# Editing a nanobody against the tail fibre assembly protein lambda gpK

The target is the virus tail fibre assembly protein lambda gpK from *Humidesulfovibrio mexicanus*.

Target sequence: MYARIIDGRVAERTEKMPALGETECALIVEVDADVQVGWLWTPEGCVAPTAPPAPDPNAAIDAEILALEATVTQRRLREALLTDEGKTWLAEVEARIAALRTARA

Starting nanobody, numbered sequentially along the chain: QVQLVESGGGLVQAGGSLRLSCAASRSISGLSLMGWYRQAPGKQRELVADILRNGVGIYADSVKGRFTIARDNAKNTAYLQMNSLKPEDTAVYYCNAPQLEGDGEMLWGQGTQVTVSS

A model of the two together, with the target as the first chain:
């Protein structure tokens, strides 16, 4: 069996190709250490079709940033221009957003 | 309406430790962020630390490695463990949580004094 795994596999369908040598077809399984029959290949390597992507480490941080940004309405911006209380509120929200951005991986 | 009450402040020698608590009057599971600001005399309030609902802590550069923030959602309480305290940490510490499902009003505690003597 020689499903060819090079490039985005889209590069070559090695099934039925002559056994061109193990480096091309036979490496479908071993082009990268643990490749198995049925795996899809990207330009750089083989990807197990059942492996979910790693969780985004920033997802919770980004959700909080979006929620905080949503509180900065046009009214809040006008208050920040016109009053000391509005400036203080905005500065404190912005400090929190900045800390969250800095903490992103 | 959620109210926040701080405790645990006091006088401590430089290099010492204190633990601040912030108790909410209702469940904090609806509060995605809780945190601490501090205000030294003559200065603006500054963010010290935040904690996300999932327990991830965010810290100001001036306190990284010395302070640890935690939350216990079952007890509606956030904690700030302050170690290796310096005289520069002297301030009133305020617990804070934004009301993200409203107009972003900040819920503030009453403040607790932390004084670090040299």
């Amino acid at each position: 069996m020689y499903a060819r795994i090079i490039d985005g596999r889209v590069a070559e369908r090695t099934e039925k190709m002559p056994a061109l040598g193990e480096t091309e077809c036979a490496l479908i399984v071993e082009v990268d250490a643990d490749v198995q029959v049925g795996w899809l290949w990207t330009p750089e390597g083989c990807v197990a079709p059942t492996a979910p992507p790693a969780p985004d480490p920033n997802a919770a941080i980004d959700a909080e940033i979006l929620a905080l940004e949503a509180t900065v309405t046009q009214r809040r911006l006008r208050e920040a221009l016109l009053t000391d209380e509005g400036k203080t509120w905005l500065a404190e929200v912005e400090a929190r957003i900045a800390a969250l951005r800095t903490a992103r991986a | 309406q959620v109210q926040l009450v701080e405790s645990g402040g006091g006088l401590v020698q430089a290099g010492g430790s204190l633990r601040l608590s912030c108790a909410a009057s209702r469940s904090i599971s609806g509060l995605s962020l809780m945190g601490w600001y501090r205000q030294a005399p003559g200065k603006q309030r500054e963010l010290v630390a935040d904690i996300l609902r999932n327990g991830v802590g965010i810290y100001a550069d001036s306190v990284k490695g010395r302070f640890t923030i935690a939350r216990d959602n079952a007890k509606n309480t956030a904690y700030l463990q302050m170690n290796s305290l310096k005289p520069e940490d002297t301030a009133v510490y305020y617990c804070n949580a934004p009301q993200l499902e409203g107009d972003g009003e900040m819920l503030w505690g009453q403040g607790t004094q932390v004084t670090v003597s040299s």

All structures and binding effects described here are computed, not measured.

## Mutant 1: Leu100 to Arg

In the nanobody's CDR3 loop, Leu100 rests against target Ala67 and Leu68. With Arg here, predicted affinity is about the same, so the parent sequence stays. Arg100 gains a salt bridge to target Glu64, but both it and binder Leu33 lose contact with Leu68, which may cancel the gain.

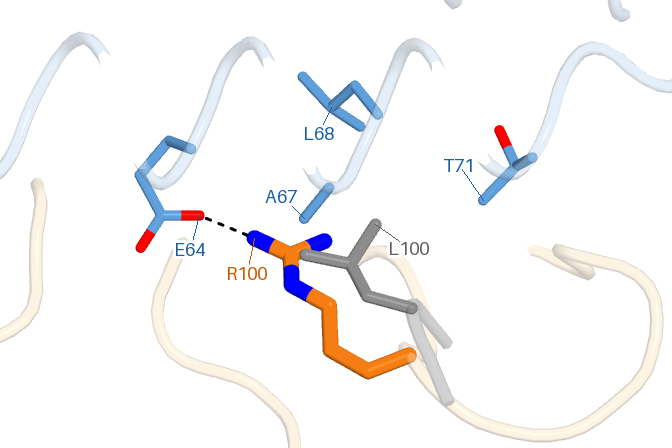
Leu100 to Arg beside target Glu64, Ala67 and Leu68, with the old side chain gray, the new one orange and target residues blue. Throughout, dashed lines are the polar contacts of just the one model drawn; only those that persist from model to model count as bonds in the text.

## Mutant 2: Leu33 to His

Leu33 in CDR1 touches target Glu64, Leu68 and Arg96. His is predicted to weaken binding sharply and is dropped. No reliable complex emerges; a polar ring may fit poorly in the space Leu fills.

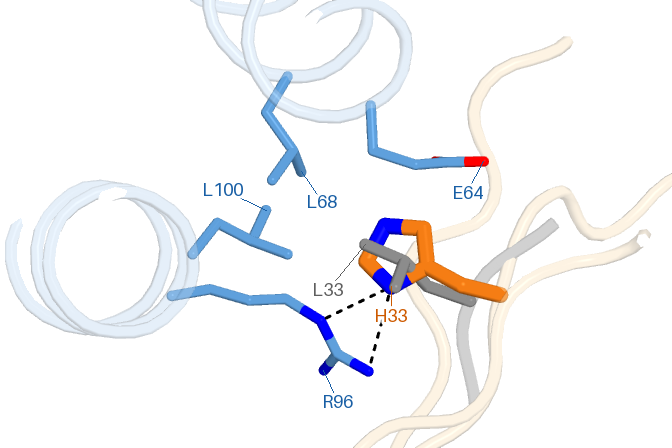
Leu33 to His, with target Glu64, Leu68 and Arg96.

## Mutant 3: Ser32 to Arg

Next door in CDR1, Ser32 hydrogen bonds to target Glu64. The edit is predicted to strengthen binding and enters the parent sequence. Arg32 lies against Glu64 and forms a salt bridge with it, so both length and positive charge probably help.

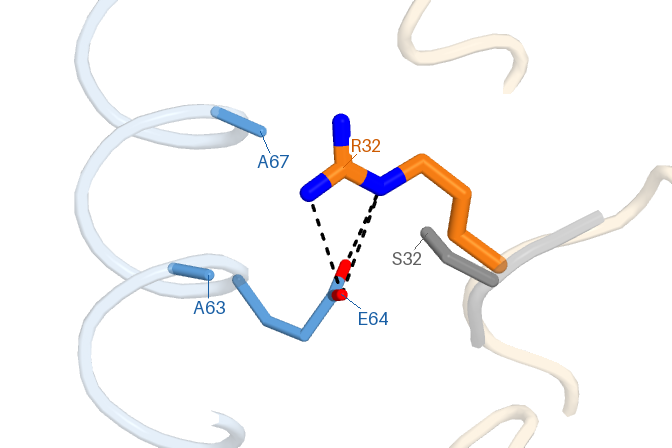
Ser32 to Arg, near target Ala63, Glu64 and Ala67.

## Mutant 4: Val56 to Ile

Val56 in CDR2 has no lasting contact with the target. Ile is predicted to be harmless, but brings no clear gain and is not kept. It only grazes target Ala60, apparently too lightly to matter.

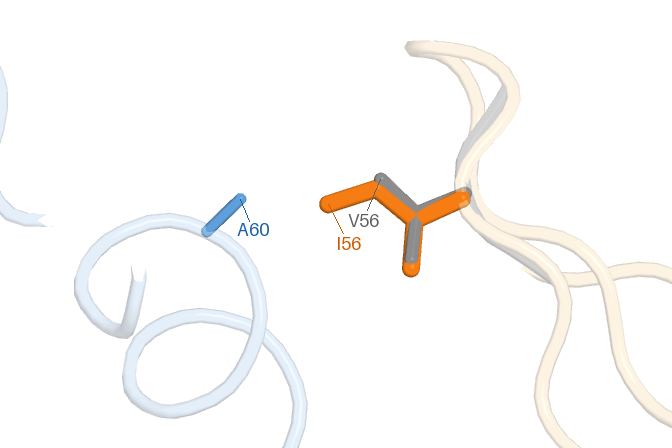
Val56 to Ile, beside target Ala60.

## Mutant 5: Leu52 to Ile, Leu100 to Ile, Asp103 to Asn, Glu105 to Val

Binder Leu52 contacts target Ala60, Ile61 and Glu64, and binder Leu100 contacts Ala67 and Leu68. In CDR3, Asp103 forms salt bridges with target Arg75 and Arg76, while Glu105 brushes Arg76 and Trp89.

Predicted affinity is lower, and the set is discarded. Ile100 reaches target Thr71, but Ile52 loses Ile61, Val105 loses Trp89, and Asn103 retains only a backbone hydrogen bond to Arg76. The missing salt bridges are a plausible cause, though no edit is isolated.

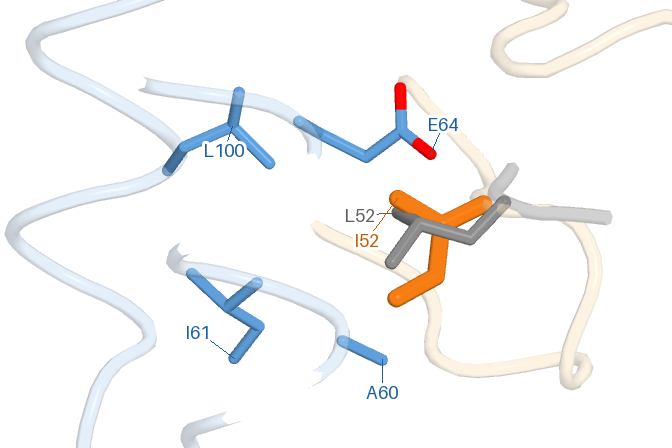
Leu52 to Ile, with target Ala60, Ile61 and Glu64.

## Mutant 6: Pro98 to Ile

Pro98 in CDR3 sits against target Leu68 and Arg96. This edit is predicted to be harmful, so the parent sequence is unchanged. Ile98 keeps only the Leu68 contact, suggesting that nothing in this version of the loop compensates for losing Arg96.

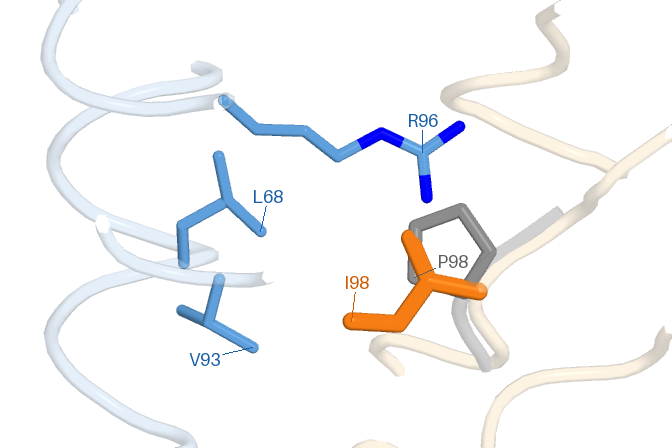
Pro98 to Ile, among target Leu68, Val93 and Arg96.

## Mutant 7: Arg32 to Asn

Binder Arg32 pairs with target Glu64. Asn lowers predicted affinity, and Arg stays. The shorter, neutral side chain hardly reaches Glu64, supporting the idea that the salt bridge is useful.

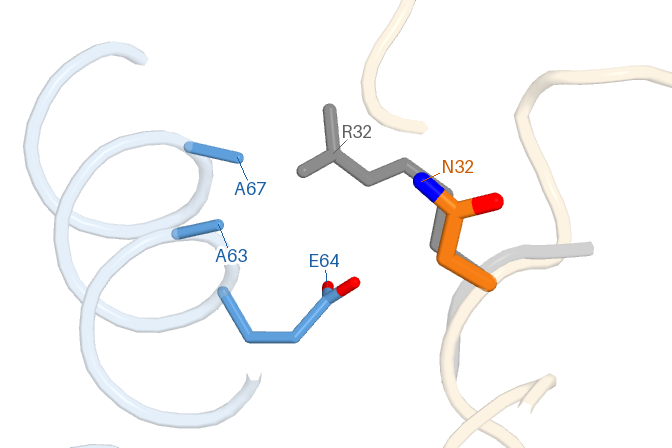
Arg32 to Asn, near target Ala63, Glu64 and Ala67.

## Mutant 8: Asn96 to Leu

The nanobody's Asn96, in CDR3, hydrogen bonds to the target's Arg96. Predicted affinity is far lower with Leu, which is rejected. The model finds no convincing bound arrangement, perhaps because a hydrocarbon side chain deprives the charged Arg96 of a polar partner.

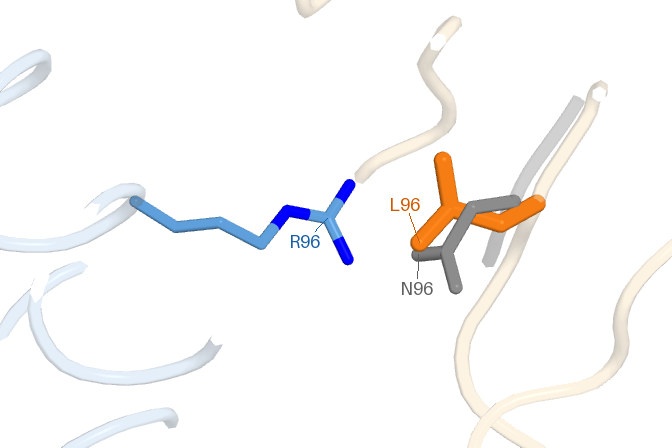
Binder Asn96 to Leu, beside target Arg96.

## Mutant 9: Leu33 to Pro, Asp50 to Tyr, Ile58 to Thr, Asp103 to Leu

Binder Leu33 touches target Glu64 and Leu68, and binder Ile58 touches target Ala99, Leu100 and Ala103. The two aspartates form salt bridges, Asp50 with target Arg96 and Asp103 with Arg75 and Arg76.

Together the edits are predicted to be very harmful, and none is kept. Without a dependable structure the cause is uncertain, but removing the acidic partners of three target arginines is probably costly, and Pro may distort the backbone.

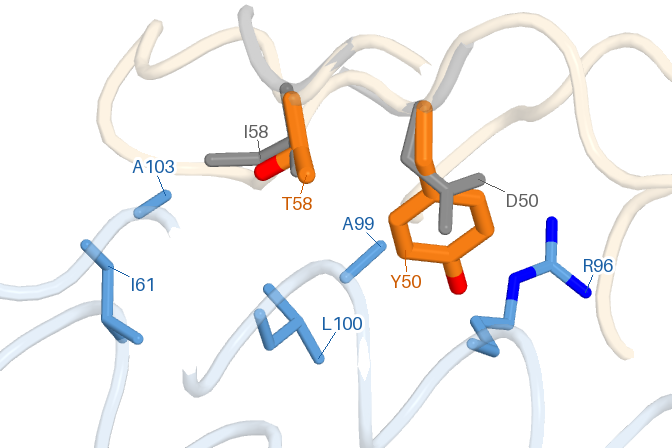
Ile58 to Thr and Asp50 to Tyr, overlaid on the parent's pose near target Arg96, Ala99, Leu100 and Ala103.

## Mutant 10: Ile58 to Val

Ile58 in CDR2 leans on a target helix at Ala99, Leu100 and Ala103. Predicted affinity is higher with Val, which joins the parent sequence. One carbon smaller and still hydrophobic, it touches the same three residues, so the contacts do not explain the gain.

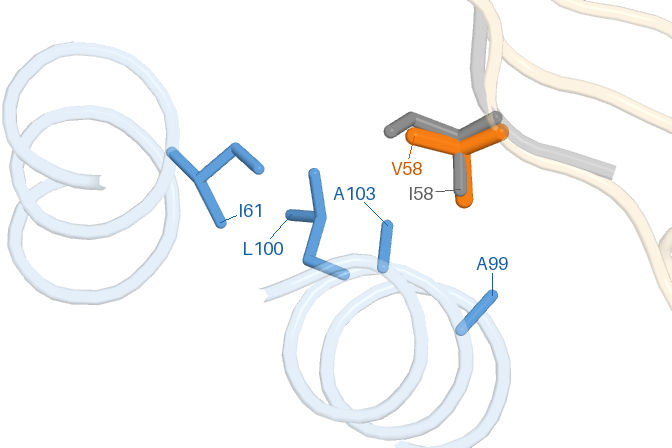
Ile58 to Val, with target Ala99, Leu100 and Ala103.

## Mutant 11: Leu33 to Arg, Leu52 to Tyr, Tyr59 to His, Asp103 to Glu

Binder Leu33 meets target Glu64, Leu68 and Arg96, while Leu52 meets Ala60, Ile61 and Glu64. Binder Tyr59 has no stable contact, and Asp103 pairs with target Arg75 and Arg76.

The combination is predicted to weaken binding greatly and is set aside. It yields no trustworthy complex. Crowding at the two leucine sites, or repulsion between the new Arg33 and target Arg96, could be responsible.

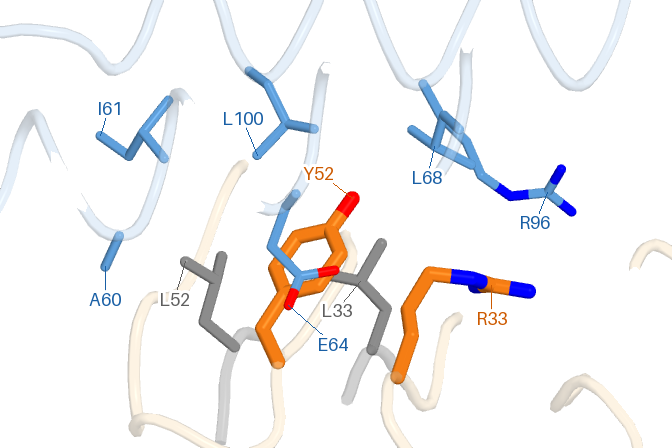
Leu52 to Tyr and Leu33 to Arg, with target Ile61, Glu64, Leu68 and Arg96.

## Mutant 12: Leu33 to Thr, Leu100 to Ile, Asp103 to Gly, Met106 to Leu

Binder Leu33 and Asp103 start with the partners just described. Binder Leu100 lies against target Ala67 and Leu68, and Met106 against Glu92 and Val93.

Predicted affinity is much lower, so the parent sequence stands. Thr33 hydrogen bonds to target Arg96 but loses Leu68, and Gly103 gives up both salt bridges. Ile100 adds target Thr71, Leu106 trades Glu92 for Trp89, and binder Glu105 now pairs with Arg76. The losses at positions 33 and 103 may outweigh these gains, though the effects cannot be separated.

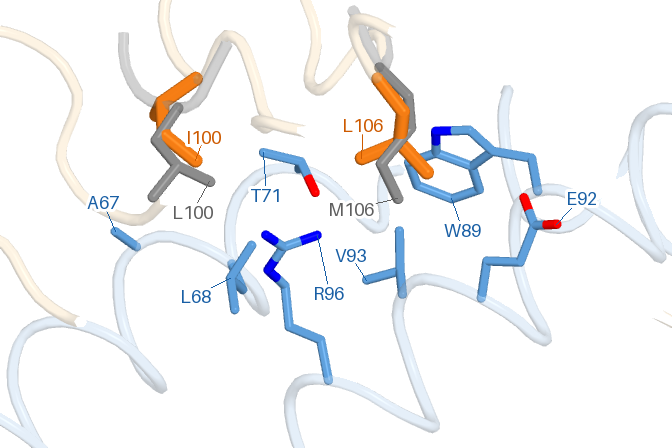
Leu100 to Ile and Met106 to Leu, with target Leu68, Thr71, Trp89 and Val93.

## Mutant 13: Val56 to Ile, Pro98 to Ile, Leu100 to Tyr, Gly102 to Asn

In the current parent sequence, Pro98 contacts target Arg96, and Leu100 contacts target Ala67 and Leu68. Val56 and Gly102 have no consistent partners.

The set is predicted to be helpful, and all four edits carry forward. Tyr100 keeps the old contacts, extends to target Thr71 and Glu64, and hydrogen bonds to the latter. Ile98 touches target Leu68, Ile56 skims Pro57 and Ala60, and Asn102 stays free. Binder Asp103 loses its salt bridge to Arg76.

Tyr100, with its broad ring and polar hydroxyl, is the likeliest contributor, since Ile56 alone is predicted to be neutral and Ile98 alone harmful. It is not tested separately, however, and the edits may cooperate.

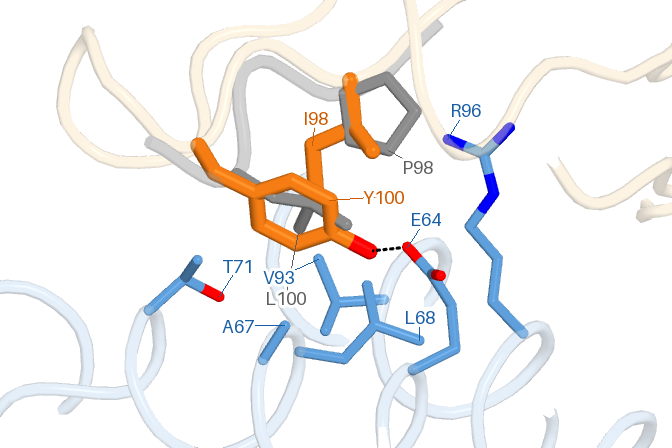
Leu100 to Tyr and Pro98 to Ile, with target Glu64, Leu68, Thr71 and Arg96.

## Mutant 14: Leu52 to Phe

Leu52 in CDR2 sits against target Ala60, Ile61 and Glu64. Phe brings a large drop in predicted affinity and is not adopted. It touches target Glu64 and Leu100 but leaves Ala60 and Ile61. Binder Tyr100 also loses its hydrogen bond, and Leu33 and Ile98 lose packing, suggesting that the bulky ring disturbs the wider interface.

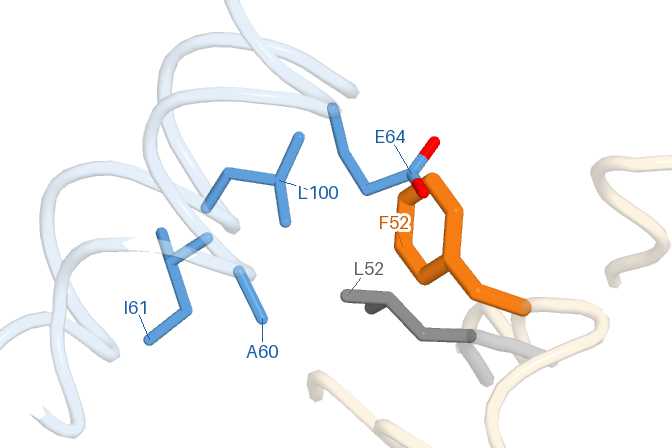
Leu52 to Phe, among target Ala60, Ile61, Glu64 and Leu100.

## Mutant 15: Gly35 to Ala, Asp50 to Tyr, Tyr100 to Phe, Gly104 to Asp

Target Arg96 lightly touches binder Gly35 and forms a salt bridge with Asp50. Binder Tyr100 hydrogen bonds to target Glu64, and Gly104 makes a backbone hydrogen bond to target Trp89.

These edits are predicted to weaken binding severely and are dropped. No credible bound structure remains to inspect. Lost polar contacts at positions 50 and 100 may matter, as may added bulk where the glycines were.

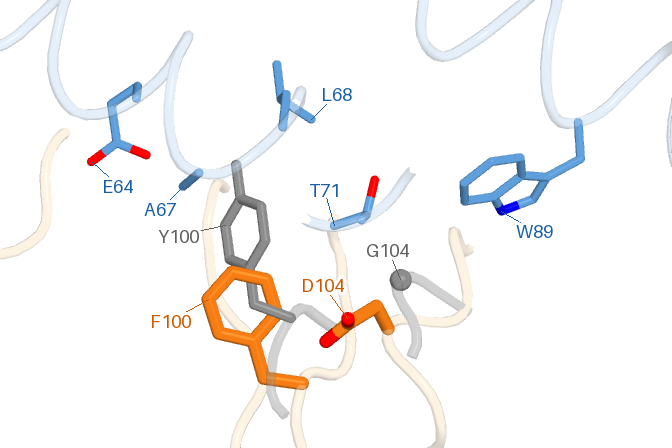
Tyr100 to Phe and Gly104 to Asp, with target Glu64, Leu68 and Trp89.

## Mutant 16: Ala97 to Gln

Ala97 in CDR3 makes only glancing contact with target Arg96. Predicted affinity is essentially unchanged, and Ala stays. Gln touches Arg96 just as lightly, so its extra length seems to go unused.

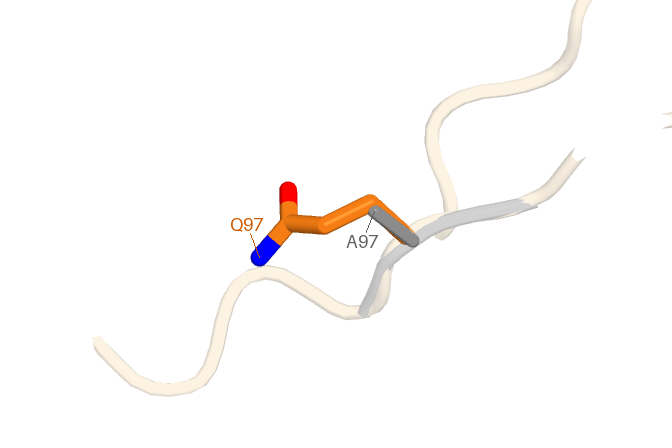
Ala97 to Gln, with no target residue close enough to draw.

## What this target wants from a binder

The best design overall: QVQLVESGGGLVQAGGSLRLSCAASRSISGLRLMGWYRQAPGKQRELVADILRNGIGVYADSVKGRFTIARDNAKNTAYLQMNSLKPEDTAVYYCNAIQYENDGEMLWGQGTQVTVSS

It carries Ser32 to Arg, Val56 to Ile, Ile58 to Val, Pro98 to Ile, Leu100 to Tyr and Gly102 to Asn. Its predicted affinity is far higher than the starting nanobody's, and its interface is modelled with confidence.

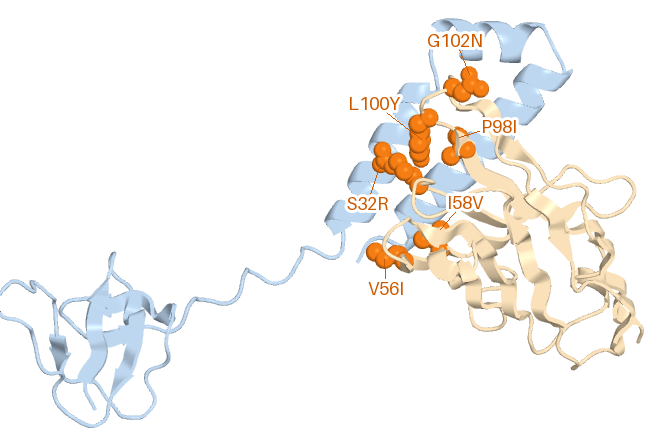
The final complex, with the target pale blue, the binder pale orange and the changed side chains as orange spheres.

The predictions favor hydrophobic side chains sized to fit the target's helices: Leu at binder positions 33 and 52, and Val at 58. They also favor Tyr100 across target Glu64, Ala67, Leu68 and Thr71, at least alongside its companion edits.

The target's charges appear to need partners: binder Arg32 for Glu64, Asp50 and Asn96 for Arg96, and Asp103 for Arg75. Evidence for the aspartates comes only from combined edits. Framework Tyr37, Arg45 and Trp108 meet target Glu92, but their importance is untested.

The predictions argue against an aromatic ring at binder position 52, Leu at 96, polar or charged replacements at 33, and sets of edits that strip acidic partners from the target's arginines.